# Designing a minibinder against a Granulicella DUF4440 protein

The target is a DUF4440 domain-containing protein from Granulicella. Its binding site lies mostly on beta strands, where exposed hydrophobic side chains sit among charged and polar ones.

Target sequence: MAVIAVLGVRGTVRAEGQAGSTAHEHKRTLHPKRAEREEVEALEHQWEKAMLAGDVATMDRLLSDDYLGVTITGDLLTKNQQLDRMRDRQLMMTKLQTTESRIKLIGHIAIVTSLAQISGQMDGKAVDGSFRYTRVYQRLSNGSWRITSFEATRVQPGYRLGQHPDSETGQE

The starting binder has 72 residues, with three helices and an N-terminal loop.

Starting sequence: MVERLPPSDADFIAELFEDIIDIENEDDEDEVLDNLEKILDLIAKRFPDSPAAQRFVEKQERLIEEAKAERQ

Here is the predicted structure of the unmutated complex.
């Protein structure tokens, strides 16, 4: 009878049960910069964990082959130099806490800046303090992101001690 | 090898990255890419005898030029 056949043919009812139309629309919006920001944020966490753990294999996956880093002393480190230092315990972090992270996405590039509180060692020298970190990521043709560069600069002690960075502090 | 980026150049690079982060208008992608080029030019100038730095700069400049061409 048409009533039963109509109910069986009315995909509208199943479409309602599938709210899948709504889920389908959500899938179509998977492209927004929000999804890319979340992916880069996840990579930031992987980077932090790898540095704290001395995890060379993870760092090898995160860094592009042409990676260059600039240390707080201005030294250049290639990918292999960074991996070797991690492997040999000549680059170690025992504390790494990041705040005030900001992400700029443009085309295939992501730029992340953050305030980092760190403790550790590099080439036998202790490294402690507050730094501004910058990491640049590039999205490869396969859609995955790699870190192409890193820079760290020490934050001036007055910023941390004052803790009220109103422009009027006038300490400059 | 033992070449080092002077502190003034490191501060300049950090300022350029902060300028990039503060660019709010997506229509200003050329300004972002221009600032990235300034950073690369500085690295190439300070490390002229580093094959790794030269390869890095050449590769990144090519990618920036491709990104600019795609916007045209």
């Amino acid at each position: 009878m048409a009533v039963i056949a109509v109910l069986g043919v009315r995909g509208t009812v199943r479409a309602e049960g599938q709210a899948g139309s709504t889920a389908h629309e959500h899938k179509r919006t998977l492209h927004p910069k929000r999804a890319e920001r979340e992916e880069v944020e996840a990579l930031e966490h992987q980077w932090e964990k790898a540095m704290l753990a001395g995890d060379v294999a993870t760092m090898d996956r995160l860094l592009s082959d042409d990676y260059l880093g600039v240390t707080i002393t201005g030294d250049l480190l290639t990918k292999n130099q960074q991996l070797d230092r991690m492997r040999d315990r000549q680059l170690m972090m025992t504390k790494l806490q990041t705040t005030e992270s900001r992400i700029k996405l443009i085309g295939h590039i992501a730029i992340v800046t953050s305030l980092a509180q760190i403790s550790g060692q590099m080439d036998g020298k202790a490294v402690d303090g507050s730094f501004r970190y910058t990491r640049v990521y590039q999205r490869l043709s396969n859609g995955s992101w790699r870190i192409t560069s890193f820079e760290a600069t020490r934050v001036q002690p007055g910023y941390r001690l004052g803790q009220h960075p109103d422009s009027e502090t006038g300490q400059e | 090898m033992v070449e080092r980026l002077p502190p003034s150049d490191a501060d300049f690079i950090a300022e350029l990255f902060e300028d990039i982060i503060d660019i709010e208008n997506e229509d200003d992608e050329d300004e972002v890419l221009d600032n990235l080029e300034k950073i690369l030019d500085l690295i190439a100038k300070r490390f002229p005898d580093s094959p790794a730095a030269q390869r890095f700069v050449e590769k990144q400049e090519r990618l920036i030029e491709e990104a600019k061409a795609e916007r045209q």

None of these binders has been made or assayed, so all structures and binding effects are predictions. Each candidate adds replacements to the running best and is compared with it.

## Helices 1 and 2 against the sheet

The first candidate combines L36I and F47M, and the predicted effect is strongly negative. Binder Leu36, in helix 2, rests against target Ile111, whereas isoleucine only grazes target Ile109 and Ile111. Met47, in a binder loop, keeps phenylalanine's contact with target Leu76. Branching close to the backbone may fit poorly at position 36, though the two replacements cannot be separated.

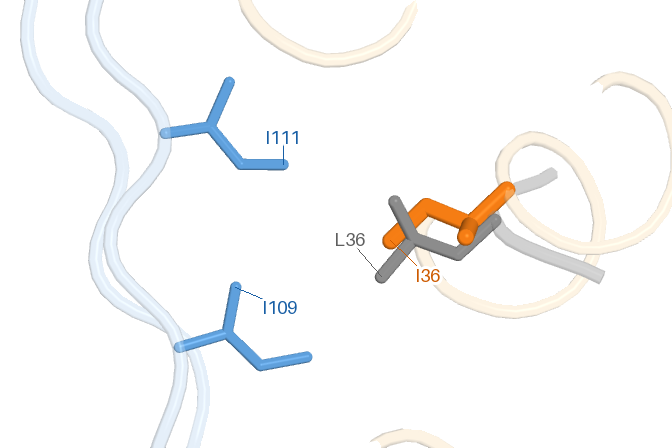
L36I near target Ile109 and Ile111, with the old side chain gray, the new one orange and target residues blue. The close-ups each come from a single predicted structure, whose polar contacts are dashed; the discussion ignores those that don't recur across predictions.

Pairing I20D with L36V gives a large predicted loss. Binder Ile20, in helix 1, originally lies against target Lys104 and Ile111, sharing the latter with binder Leu36. The candidate cannot be placed reliably, so its contacts are unknown. Plausibly, adding a charge and shortening a side chain leave this hydrophobic patch poorly covered.

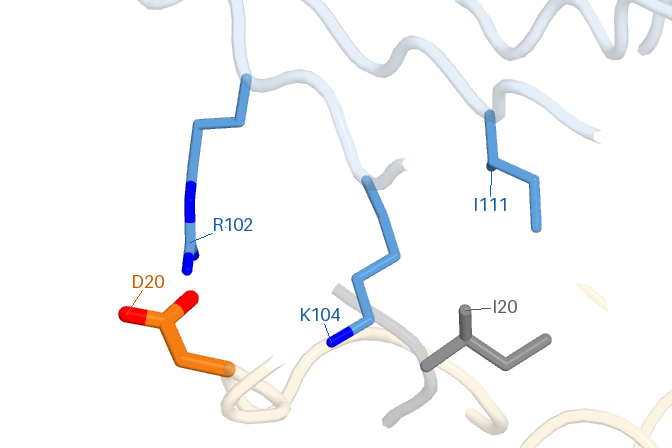
I20D laid onto the earlier pose, with target Arg102, Lys104 and Ile111.

E26K with E29Q is computed to be unfavorable. The binder's loop residue Glu26 forms a salt bridge with target Lys33, which lysine cannot make. In helix 2, Gln29 only brushes target Lys33 and Ile106, where glutamate sits against Ile106. Either weakened contact could contribute.

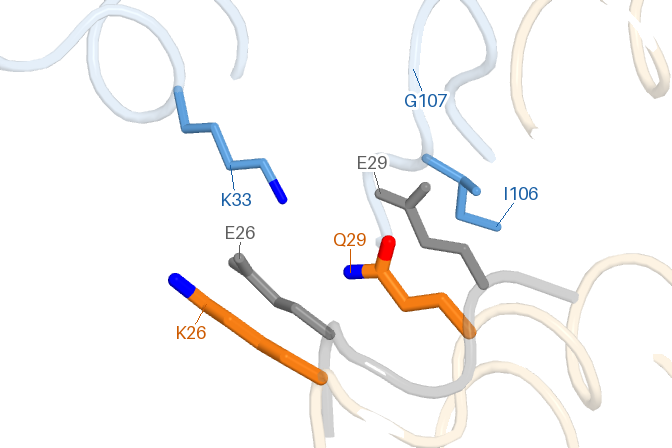
E26K and E29Q with target Lys33, Ile106 and Gly107.

I21M together with R71L is predicted to improve binding. In helix 1, Met21 touches the same target residues as isoleucine (Arg102, Ile103, Lys104, Ile111 and Thr113), though here without the backbone hydrogen bond to Arg102. Position 71, in helix 3, has no lasting contact either way. Elsewhere, binder Glu3 gains a backbone hydrogen bond with target Leu76. Flexible methionine may settle more comfortably, but the contacts do not establish that. Both replacements carry forward.

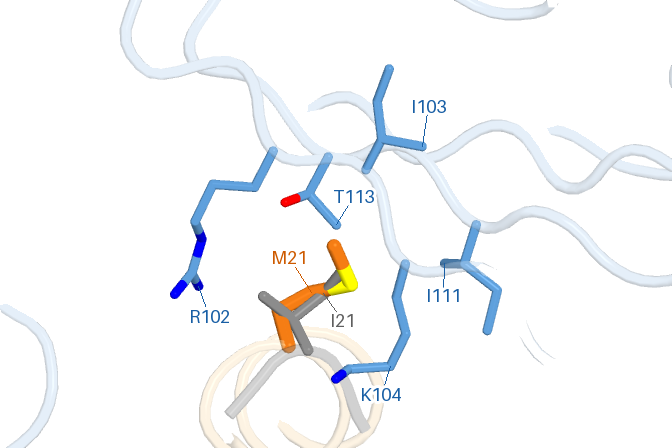
I21M among target Arg102, Ile103, Lys104, Ile111 and Thr113.

## Helices 2 and 3

The candidate with L36Q and Q60A is far inferior by the score. Binder Gln36 loses leucine's contact with target Ile111, Ala60 in helix 3 gives up glutamine's faint contacts with target Asp66 and Thr148, and the binder shifts. A polar amide facing a hydrophobic patch is the likelier culprit.

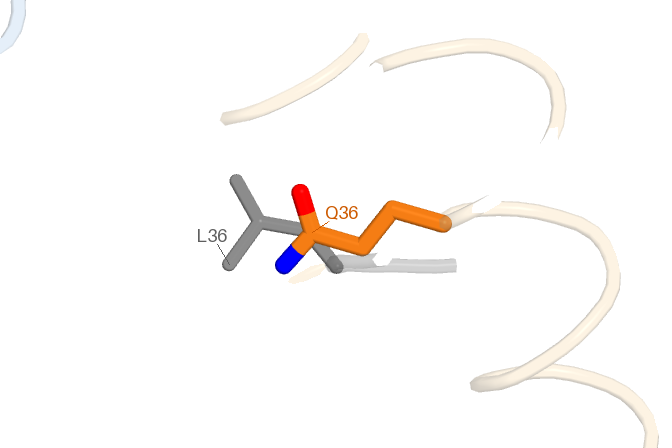
L36Q, with the old binder laid onto the new pose.

Combining E29G, V32A and K59V brings a predicted gain. In helix 2, Gly29 hardly reaches target Ile106, while Ala32 keeps that contact but drops valine's contact with target Lys104. In helix 3, Val59 still meets target Asp66, without lysine's salt bridge. These reduced contacts do not explain the gain, although they suggest that this salt bridge is dispensable. All three replacements join the running best.

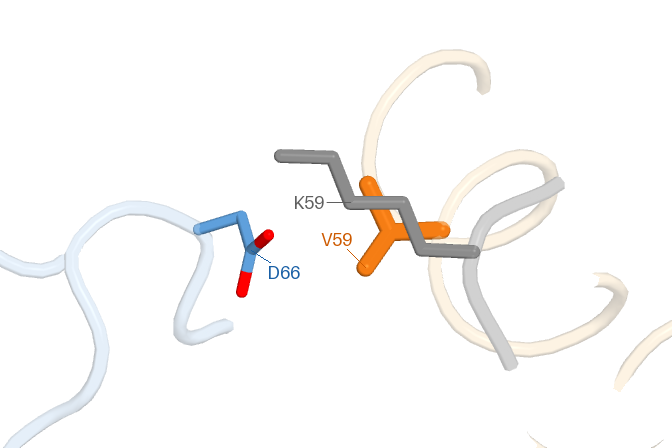
K59V beside target Asp66.

With E3S and L36F, predicted binding is essentially unchanged, and neither is kept. Binder Ser3 loses the backbone hydrogen bond with target Leu76, and binder Phe36 leans on target Val136 instead of Ile111. Position 36 apparently accepts a larger hydrophobic residue that finds a neighboring nonpolar partner.

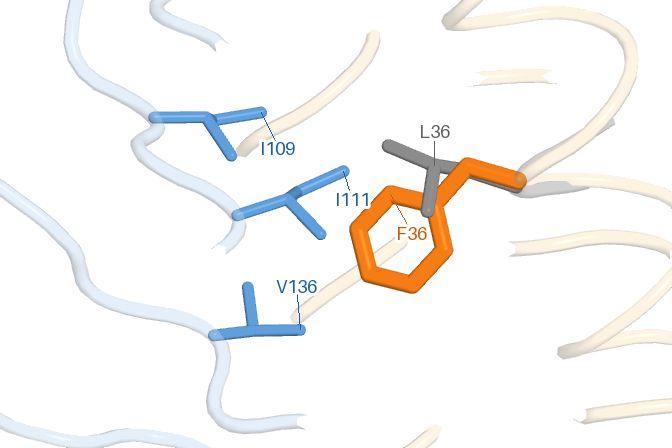
L36F with target Ile109, Ile111 and Val136.

## The N-terminal loop and helical contacts

E3F, A14G and E70R together are computed to be neutral, so the running best stands. Binder Phe3 keeps the backbone bond to target Leu76 and adds packing against it. Gly14, in helix 1, is peripheral, much like alanine. Arg70, in helix 3, loses glutamate's hydrogen bonds to target His108. These changes may cancel, or each may matter little.

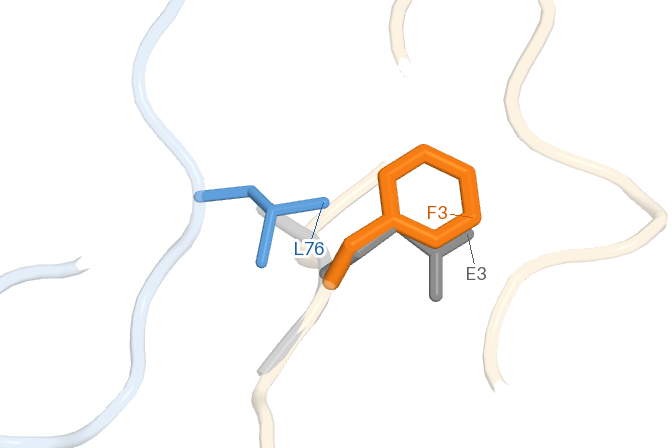
E3F beside target Leu76.

M21Y with F56W is predicted to impair binding severely. In the running best, binder Met21 again shows its backbone bond to target Arg102. Tyrosine loses that bond and the contacts with target Ile103, Lys104 and Ile111, reaching target Leu161 instead. In helix 3, Trp56 stays on target Leu68 but trades contact with target Ser149 for a hydrogen bond to the backbone of target Thr148. The binder moves, and its Asp22 loses a salt bridge with target Arg102. One or both larger side chains may be too bulky for the original fit.

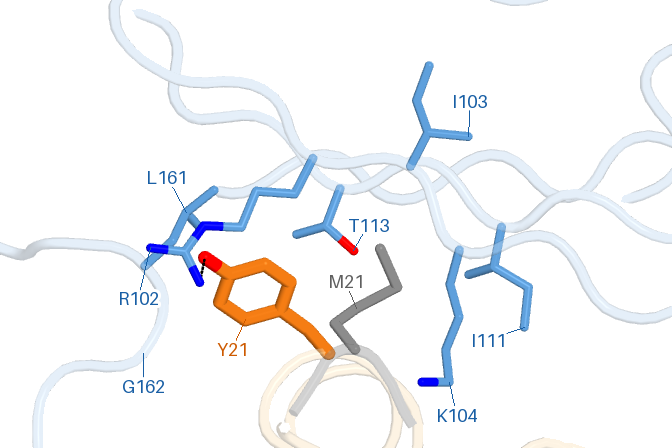
M21Y with target residues including Arg102, Ile111, Thr113 and Leu161.

For L5S plus Q60F, the predicted effect is sharply negative. Binder Leu5 nestles against target Val70 and Gly74 and shares a backbone hydrogen bond with Gly74. Serine holds none of this, and the nearby backbone bond to target Leu76 also disappears. Binder Phe60 gains contact with target Val136, where glutamine only skims target Thr148. The pattern suggests that leucine anchors the N-terminal loop, although Q60F may share the blame.

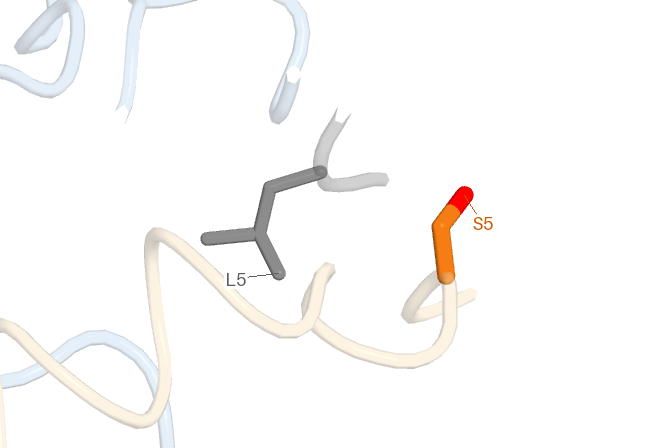
L5S, with the old binder superimposed on the new pose.

M21R and I23V are computed to be highly unfavorable. Binder Arg21 makes hydrogen bonds to target Thr113 and the backbone of target Glu100, but leaves target Ile103, Lys104 and Ile111 as the binder repositions. It also brings positive charge close to target Arg102 and Arg132. Val23, in a binder loop, preserves the backbone bond to target Lys104, so repulsion and lost packing at position 21 are the more probable causes.

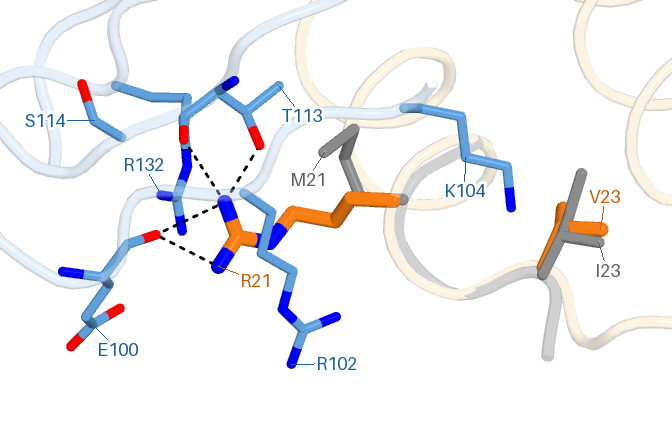
M21R and I23V, with the old binder laid onto the new pose, near target Glu100, Arg102, Lys104, Thr113 and Arg132.

A predicted loss follows from E3D, E18G and L33R. Binder Asp3 retains the backbone bond to target Leu76, and Gly18 in helix 1 gives up only a light touch on target Arg132. In helix 2, Arg33 loses leucine's contact with target Ile106. The binder shifts, and its Leu36 comes away from target Ile111, suggesting that Leu33 helps seat this helix.

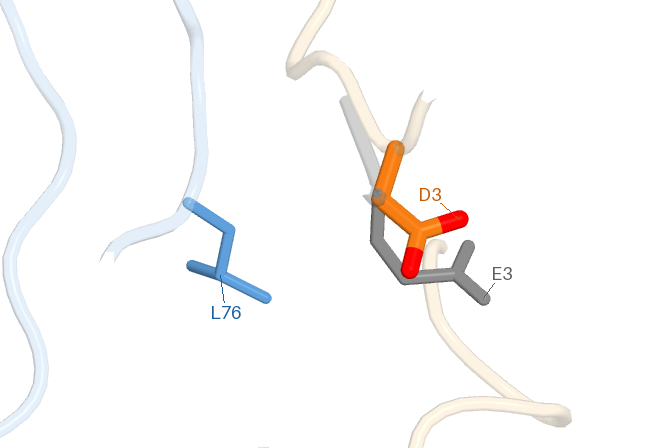
E3D beside target Leu76.

E3D paired with S50N is superior by the score. Binder Asp3 makes the same backbone bond to target Leu76 as glutamate. Asn50, in a binder loop, lightly touches that leucine, whereas serine has no persistent contact. Such a small difference offers little explanation, and neither replacement can be credited alone. Both are kept.

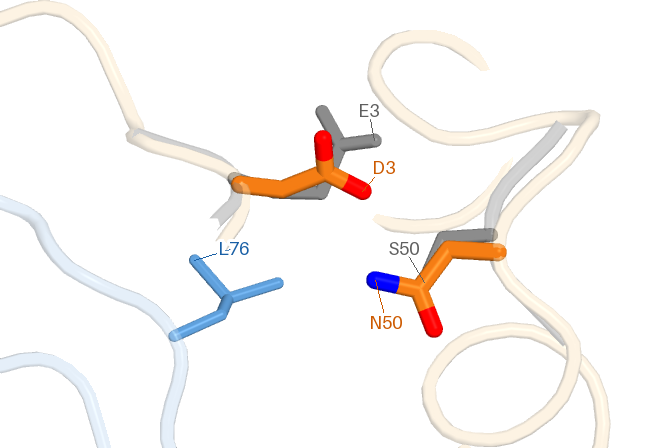
E3D and S50N around target Leu76.

## Helix 2 beside target Ile106

A32L with Q60S makes no appreciable predicted difference and is not retained. Binder Leu32 contacts target Ile106 just as alanine does. Binder Ser60 loses the faint contact with target Thr148, and a hydrogen bond from binder Glu70 to target His108 also goes. Extra bulk at position 32 seems to offer little.

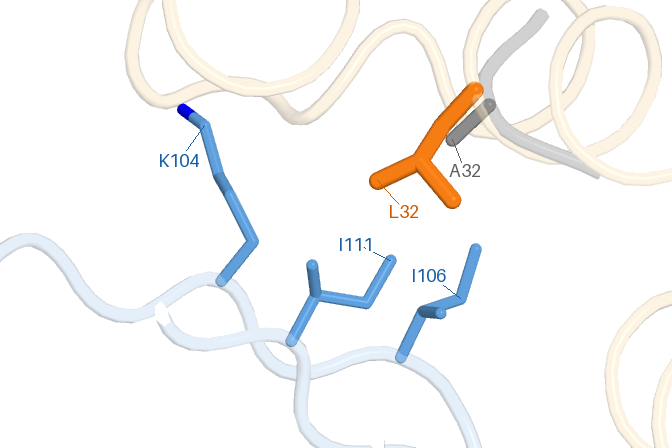
A32L with target Lys104, Ile106 and Ile111.

N25D with A32L comes out about level by the score, leaving the running best in place. Binder loop position 25 has no stable contact as either residue. Binder Leu32 now reaches target Lys104 as well as Ile106, and binder Leu71 also meets target Ile106. Added contacts evidently need not improve the prediction.

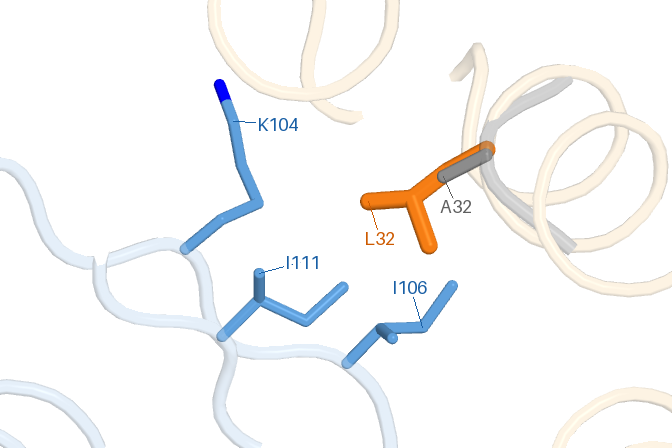
A32L in this candidate, near target Lys104, Ile106 and Ile111.

## The whole interface

The overall best design carries E3D, I21M, E29G, V32A, S50N, K59V and R71L. It shows a large predicted gain over the start, and its interface is modelled with confidence.

Final sequence: MVDRLPPSDADFIAELFEDIMDIENEDDGDEALDNLEKILDLIAKRFPDNPAAQRFVEVQERLIEEAKAELQ

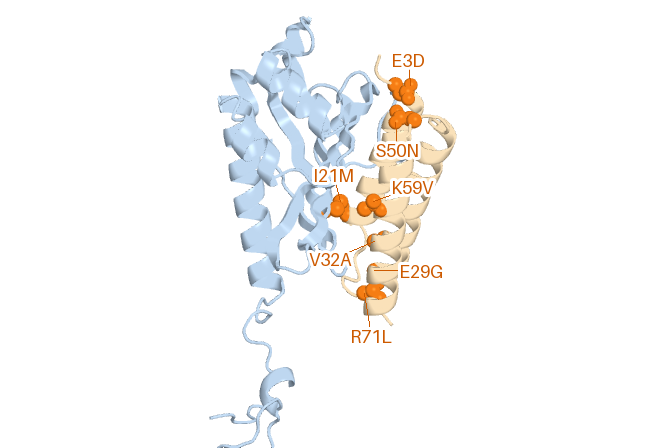
The final complex, with the target pale blue, the binder pale orange and side chains that differ from the start as orange spheres.

Because the replacements come in groups, the preferences at single positions are inferences. The predictions favor hydrophobic coverage of the target's strands: binder Leu5 on target Val70 and Gly74, binder Leu33 on target Ile106, and binder Ile20, Met21 and Leu36 around target Ile111. Phenylalanine appears acceptable at position 36, and alanine suffices at 32. Binder Phe56 covers target Leu68, while binder Phe17, never varied, covers target Ile111, Thr134 and Val136.

Around this core, the favored design keeps backbone hydrogen bonds from binder positions 3, 5 and 23 to target Leu76, Gly74 and Lys104, respectively. Salt bridges join binder Arg4, Asp22 and Arg55 to target Asp75, Arg102 and Asp66. Binder position 3 tolerates varied side chains, and positions 29 and 59 appear to need no charge.

The predictions disfavor polar or charged replacements at binder positions 5, 20, 21, 33 and 36, including positive charge beside target Arg102 and Arg132. They also argue against beta-branched residues at position 36, and against putting larger aromatics at 21 and 56 together.